The target is a major facilitator superfamily domain-containing protein from Elsinoaceae.

Target sequence: MPSLVQNALLLESLGNILGGLSFLLTPRLTLSLLVRDPSALNPLSLTLWQMLGGITLALTVPLLAAYSDTPTGEAQRRSAYVTLGMGEGVIVPLLLAGWVKGSSPFGEGMVFGGSAVLAGAAAWRVWCLVVRPEVMAVDGGRKGQ

Starting minibinder sequence: MIILLVILVIKVFLAYQQYVLLFDVLKDEIEEEKLEEKEEGLPEEEREKKKRERRKKREKKRDKKVFKMHIIQIIFLIIMIKIVFKLN

In silico complex, binder last:
Amino acid sequence: MPSLVQNALLLESLGNILGGLSFLLTPRLTLSLLVRDPSALNPLSLTLWQMLGGITLALTVPLLAAYSDTPTGEAQRRSAYVTLGMGEGVIVPLLLAGWVKGSSPFGEGMVFGGSAVLAGAAAWRVWCLVVRPEVMAVDGGRKGQ
Amino acid sequence: MIILLVILVIKVFLAYQQYVLLFDVLKDEIEEEKLEEKEEGLPEEEREKKKRERRKKREKKRDKKVFKMHIIQIIFLIIMIKIVFKLN
Repeated sequence: MPSLVQNALLLESLGNILGGLSFLLTPRLTLSLLVRDPSALNPLSLTLWQMLGGITLALTVPLLAAYSDTPTGEAQRRSAYVTLGMGEGVIVPLLLAGWVKGSSPFGEGMVFGGSAVLAGAAAWRVWCLVVRPEVMAVDGGRKGQ
Repeated sequence: MIILLVILVIKVFLAYQQYVLLFDVLKDEIEEEKLEEKEEGLPEEEREKKKRERRKKREKKRDKKVFKMHIIQIIFLIIMIKIVFKLN
């Protein structure tokens, strides 16, 4: 039976695959939905967005490896959650600071909606790592104690 | 769109570190498979004891490596924040 974290890893991986492909294959469409002024998009912005799609797909591979129900898979999932949580913890303040200073190219929906999603993901990761660390564990590594 | 570049750089660095761990995990799994093959002729109790001992040793080594990796992550992210404040 997959654990709660294993199901979350699959859901996140699926979201990363769909999101990453959409950024790569339809960058103008997806980025246009998030920025304040879609007519200001240029080839550099679209290329950066596509590269973000590519790196999101690349990150999916360690996440799928973290699904493994082995002690080494357990190490991968813990590290992935710490790493992703730290990234989210930095990106959220960057989005909000850009909005406060008036320098953000992103629309209100992206700034606040994106921040809420990322903060929620970070909170989920902290909850799994600190409050309920047993959900990260695999049974095979603890048997024979 | 400097914020896109900053986010990209952050994600690339963090992804790189996760891939380094992934390859370390894969290497350890291959080594474990070879050692278990060599130990097939041993009694079950002895096989499980050796397996547990190797697991504990690998976990301790990996915990140290992961701790250092996360310290580097913190330093990198602090530097990125400082760079963003200078550019803004």

Every structure and effect described here is a computed prediction, with no binding measurements behind it.

## Trial 1

The starting minibinder is the first working design. What happens with Q to I at position 18 and V to I at position 66?

Result: The pair is predicted to diminish binding sharply and is discarded. No reliable pose emerges. Binder Q18 hydrogen-bonds to target Q76, S79, A80 and T83, and isoleucine lacks its polar side chain. That is a likelier cause than the change at peripheral V66.

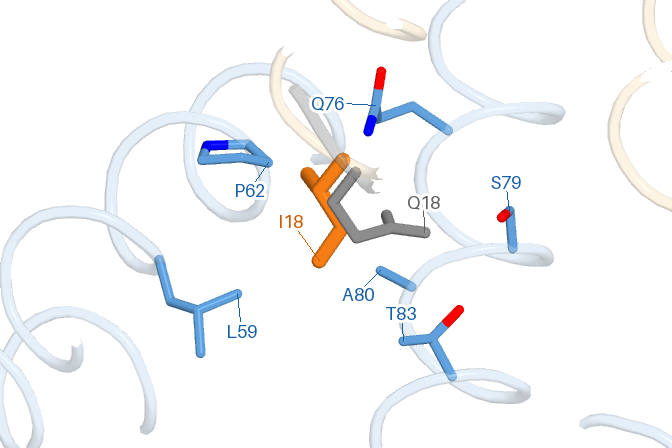
Q to I at position 18, overlaid on the earlier pose near target Q76, S79 and T83 (old side chain gray, new orange, target residues blue). Each close-up shows one of several predicted models, with close polar atoms joined by dashes; the text counts only contacts that most of the models share.

## Trial 2

How does the binder fare with E to L at position 59 and Q to R at position 73?

Result: The modelled interaction gets much weaker, so neither stays. Binder L59 has no lasting contact. R73 keeps a hydrogen bond to target T83 and reaches M86, but binder Q18 loses backbone-mediated bonds to target Q76 and A80. The longer arginine may shift the helices.

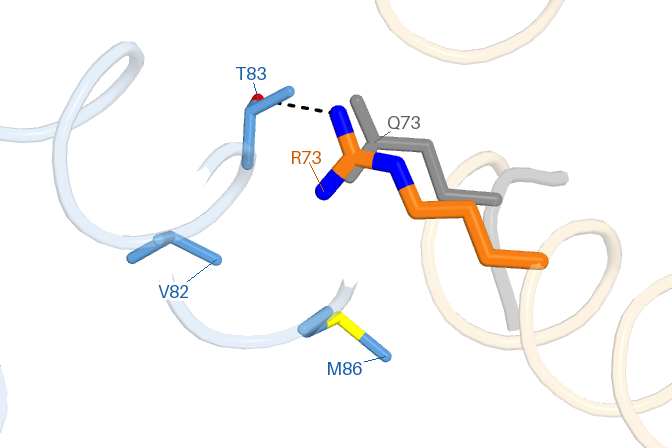
Q to R at position 73, with target V82, T83 and M86.

## Trial 3

What follows from K to R at position 11 and R to V at position 52?

Result: The pair is predicted to be tolerated, with no gain, and is not adopted. Binder R11 preserves the hydrogen bond to target T56 while giving up packing on I55. Binder position 52 hardly meets the target either way.

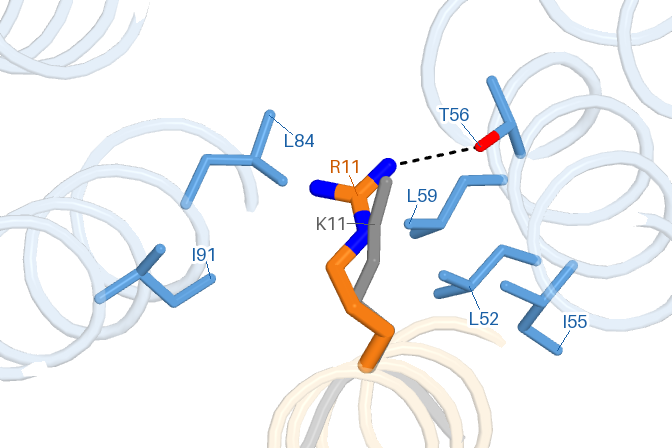
K to R at position 11, with target I55 and T56.

## Trial 4

What is the effect of I to V at position 3 and L to I at position 77?

Result: They are predicted to be highly damaging and are dropped. Binder I3 lies against target L95, P105 and F106, whereas the shorter valine reaches only F106, probably leaving this hydrophobic patch underfilled. Binder I77 still meets target M86 and V90, though its different branching could also matter.

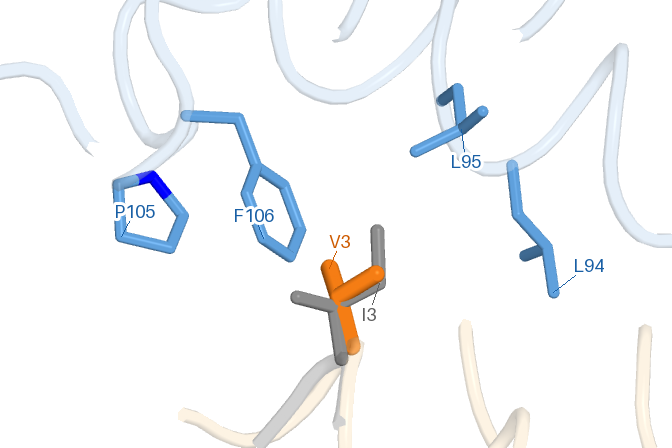
I to V at position 3, with target L95, P105 and F106.

## Trial 5

What comes of M to F at position 1, I to V at position 10 and L to Y at position 14?

Result: Predicted binding falls steeply, and the set is rejected. The model finds no dependable pose. Rigid rings may fit poorly where binder M1 meets target S45 and P105, or where L14 meets target T83, but no substitution can be singled out.

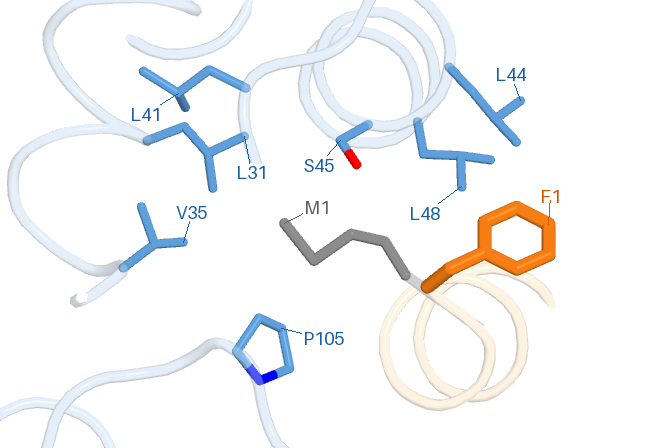
M to F at position 1, with target S45 and P105.

## Trial 6

How do M to Q at position 1, V to D at position 12 and F to L at position 85 affect binding?

Result: The modelled interaction weakens greatly, and none is kept. Binder Q1 trades packing on target S45 and P105 for a hydrogen bond to S45. D12 puts a charge against hydrophobic target I55, a plausible cost. Binder position 85 loses only a glancing contact.

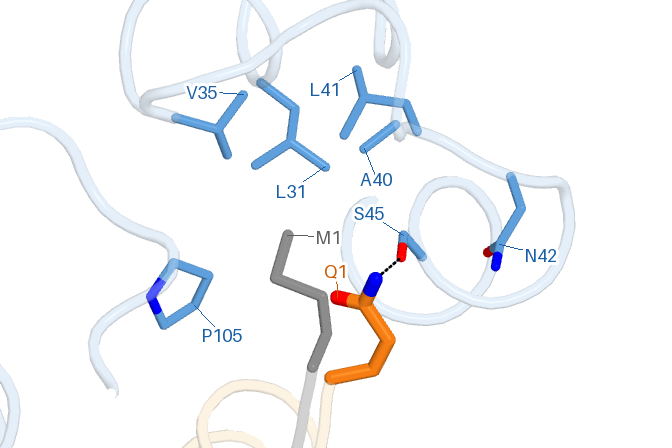
M to Q at position 1, with target S45 and P105.

## Trial 7

What does L to Q at position 8 do?

Result: This substitution alone is predicted to diminish binding severely, so it is discarded. No trustworthy pose remains. Binder L8 rests on target M51 and L52, a greasy surface that probably offers a polar amide little in return for shedding water.

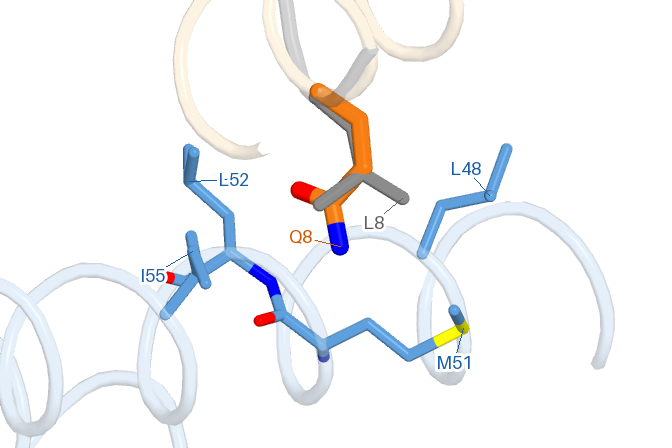
L to Q at position 8, with target M51 and L52.

## Trial 8

What happens with L to Q at position 21 and L to F at position 22?

Result: The pair is predicted to be damaging and is set aside. Both binder leucines contact target Q76, but Q21 moves to target S79 and F22 to V61 and A65. Binder Q18 also loses its backbone bond to Q76, suggesting a looser hold on that residue.

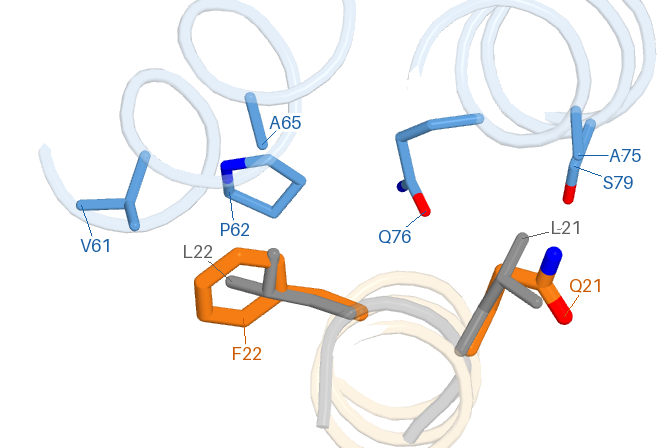
L to Q at position 21 and L to F at position 22, with target V61, A65, Q76 and S79.

## Trial 9

How does the binder respond to Y to F at position 19 and D to N at position 28?

Result: The modelled interaction gets weaker, and the working design stands. Binder F19 still covers target A58, V61 and P62 but cannot hydrogen-bond to the A58 backbone. Binder Q18's bonds also rearrange, while position 28 stays clear of the target. The contacts do not settle which change matters.

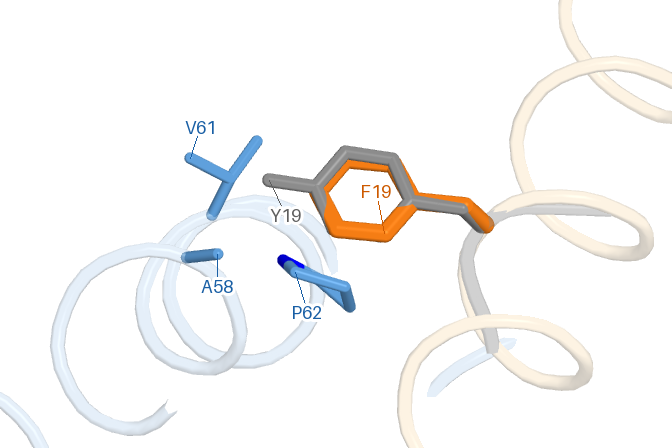
Y to F at position 19, with target A58, V61 and P62.

## Trial 10

What about K to R at position 11, V to H at position 25 and V to G at position 66?

Result: Together they are predicted to diminish binding and are dropped. Binder R11 shifts from target I55 and T56 to L52, while H25 leaves target T72 for A75 and Q76. Since R11 is tolerated in trial 3, suspicion falls on H25 or on G66, as glycine tends to destabilize helices.

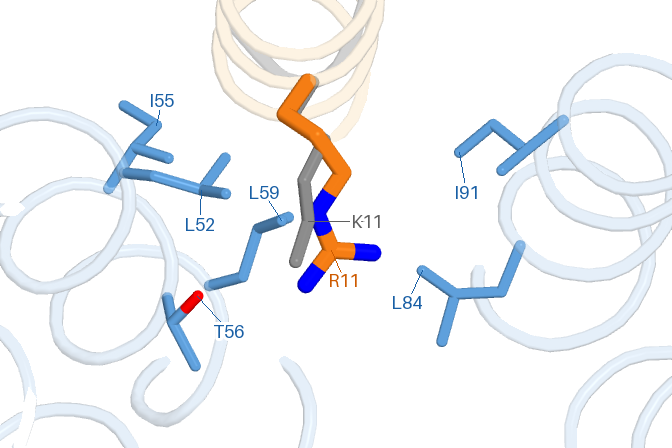
K to R at position 11, with target L52, I55 and T56.

## Trial 11

What follows from L to Y at position 8 and V to Y at position 84?

Result: The pair is predicted to boost binding, and both enter the working design. Binder Y8 keeps target M51 and L52 and adds I55, while Y84 stays on target L94. Nearby, binder F85 gains packing and N88 hydrogen-bonds to target S103. Broader hydrophobic coverage may explain the gain, though neither tyrosine is tested alone.

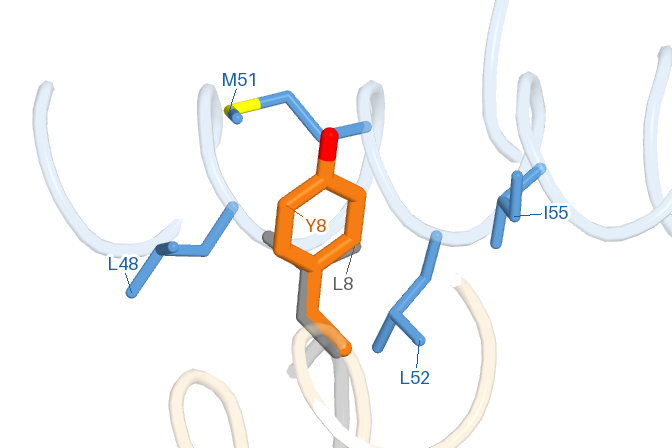
L to Y at position 8, with target M51, L52 and I55.

## Trial 12

What is the effect of Y to M at position 19?

Result: Predicted binding is essentially unchanged, and Y19 stays. Binder M19 packs against target V61 and P62 but loses A58, including the hydrogen bond. That bond therefore seems dispensable, and an unlikely sole explanation for trial 9.

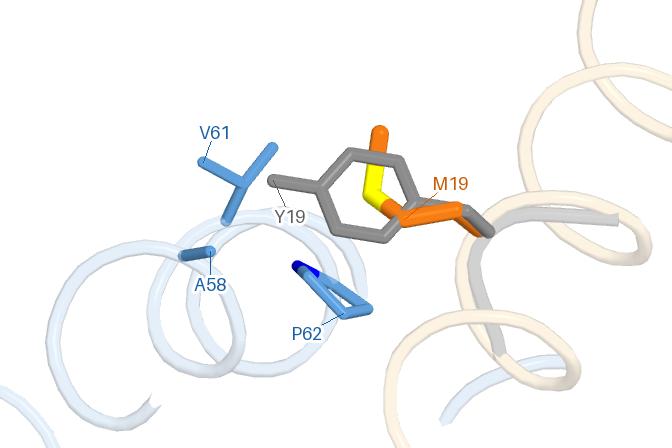
Y to M at position 19, with target A58, V61 and P62.

## Trial 13

What comes of H to Q at position 70?

Result: It is predicted to be very damaging and is rejected. Binder H70 spans target S79, V82 and M86, whereas Q70 touches V82 and T83. Binder Q18 also loses bonds to target Q76 and S79. The flat ring may brace the second helix in a way a flexible amide cannot.

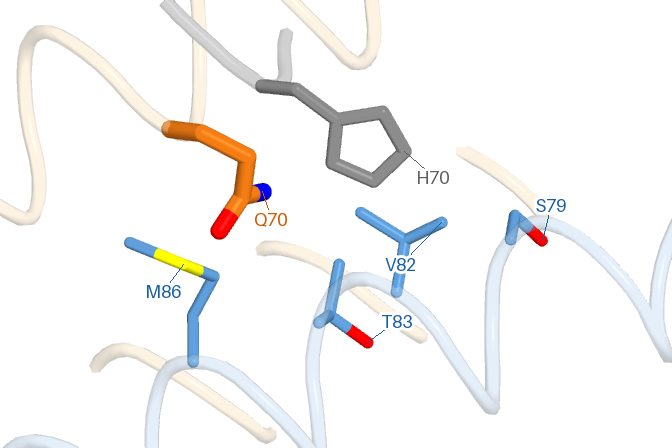
H to Q at position 70, with target S79, V82, T83 and M86.

## Trial 14

How do K to D at position 11 and V to R at position 25 fare?

Result: The modelled interaction gets far weaker, so both are discarded. The binder has no credible pose. Aspartate reverses the charge and shortens the reach toward target I55 and T56, while arginine brings bulk and charge beside target T72. Either could be responsible.

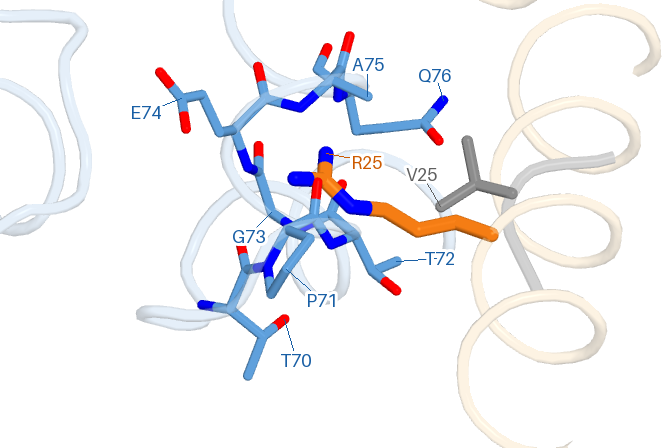
V to R at position 25, overlaid on the earlier pose near target T72, A75 and Q76.

## Trial 15

What happens with I to L at position 3, L to I at position 5 and L to V at position 77?

Result: The set is predicted to diminish binding greatly and is not kept. Binder L3 holds target F106 but exchanges L95 and P105 for L94. I5 stays on target L48, and V77 loses target M86. As in trial 4, shape seems to matter even among hydrophobic residues.

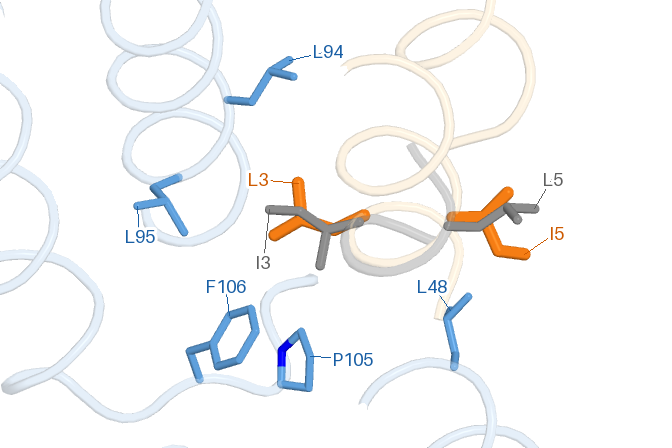
I to L at position 3 and L to I at position 5, with target L48, L94, L95, P105 and F106.

## Trial 16

What about A to Q at position 15, Q to V at position 18 and H to M at position 70?

Result: They are predicted to be severely damaging and are dropped. No convincing pose is found. The binder loses both Q18's polar side chain and H70's ring, echoing trials 1 and 13, and Q15 may crowd target I55.

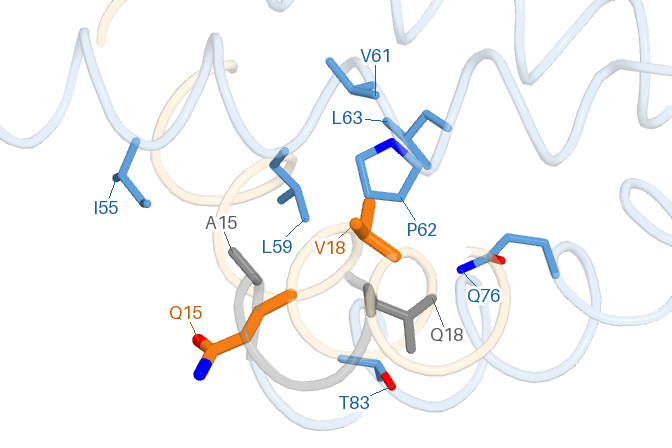
A to Q at position 15 and Q to V at position 18, overlaid on the earlier pose near target I55, Q76 and T83.

## Trial 17

What does L to E at position 14 do?

Result: The modelled interaction gets stronger, and E14 joins the working design. Binder L14 touches only target T83, whereas glutamate also reaches L59 and L84. Binder K11 meanwhile lets go of target I55 and T56. The extra reach may help, but the contacts do not explain why a charge suits this largely hydrophobic spot.

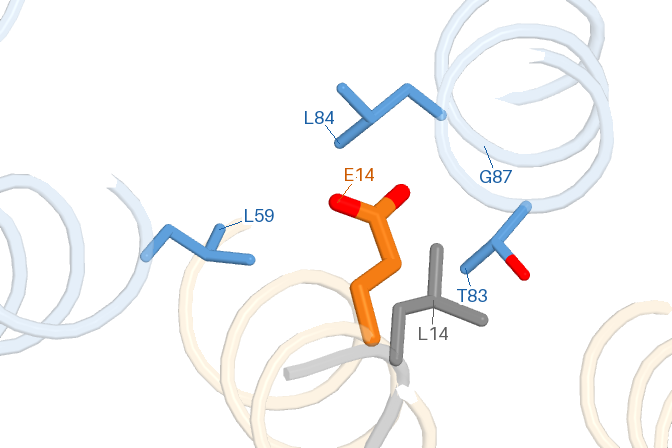
L to E at position 14, with target L59, T83 and L84.

## Trial 18

How does the binder respond to L to V at position 5, I to W at position 10 and I to W at position 74?

Result: Predicted binding drops sharply, and all are rejected. Binder V5 and W74 keep target L48 and M86 respectively, but W10 moves from target I91 to G87 and V90. Binder E14, H70 and Q73 also lose contacts, so the bulky rings may be displacing the helices.

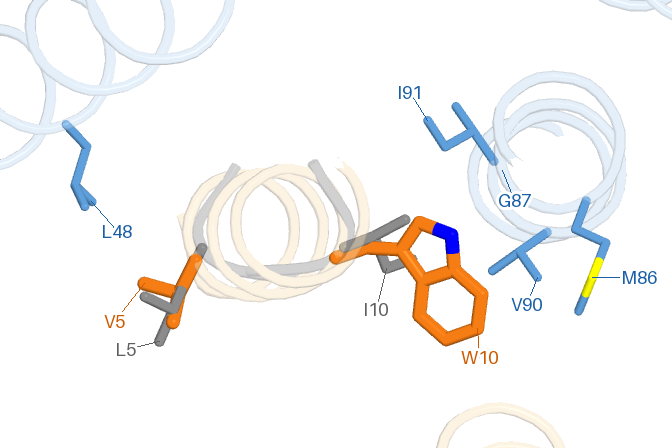
L to V at position 5 and I to W at position 10, with target L48, G87, V90 and I91.

## Trial 19

What follows from L to R at position 5, V to L at position 25 and F to L at position 85?

Result: The combination is predicted to be advantageous and is carried forward. Binder L25 extends from target T72 to A75 and Q76, and both Q18 and H70 gain hydrogen bonds to target S79. R5 still lies on target L48, while L85 gives up packing on target L94 and A97. L25 is a plausible contributor, but is not tested alone.

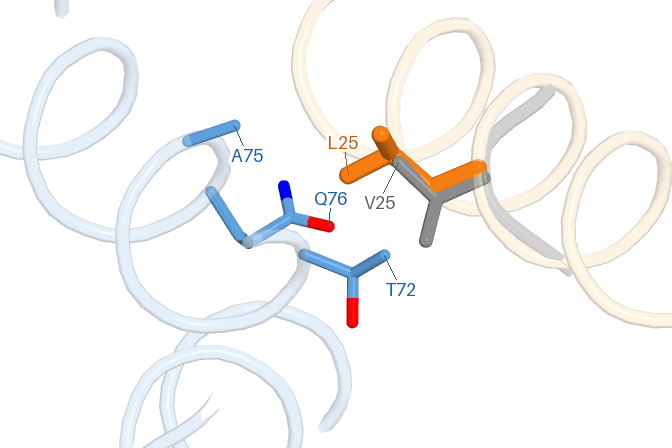
V to L at position 25, with target T72, A75 and Q76.

## What the predictions favor

The best design comes from trial 19 and is predicted to bind far more strongly than the start. It carries R5, Y8, E14, L25, Y84 and L85.

Final sequence: MIILRVIYVIKVFEAYQQYVLLFDLLKDEIEEEKLEEKEEGLPEEEREKKKRERRKKREKKRDKKVFKMHIIQIIFLIIMIKIYLKLN

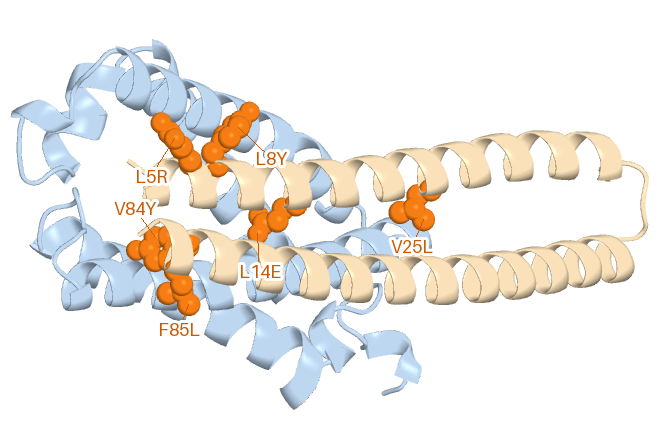
The final complex, with the target pale blue, the binder pale orange and side chains that differ from the start as orange spheres.

The predictions favor well-fitted hydrophobic packing around a polar anchor. That anchor is binder Q18, hydrogen-bonded to target Q76, S79, A80 and T83, with the ring of binder H70 alongside. Binder position 8 needs a large hydrophobic or aromatic side chain over target M51, L52 and I55. The best designs keep I3 against target L95, P105 and F106, and L77 against M86 and V90.

Glutamate is favored over leucine at binder position 14. Leucine at 25 and tyrosine at 84 also appear suitable, though only tested in combinations, while position 11 accepts arginine and position 19 methionine.

The predictions argue against glutamine at binder positions 8 and 70. Less certainly, they warn against aliphatic replacements for Q18, aspartate at 11 or 12, tryptophans at 10 and 74, and reshaping the side chains at 3 and 77.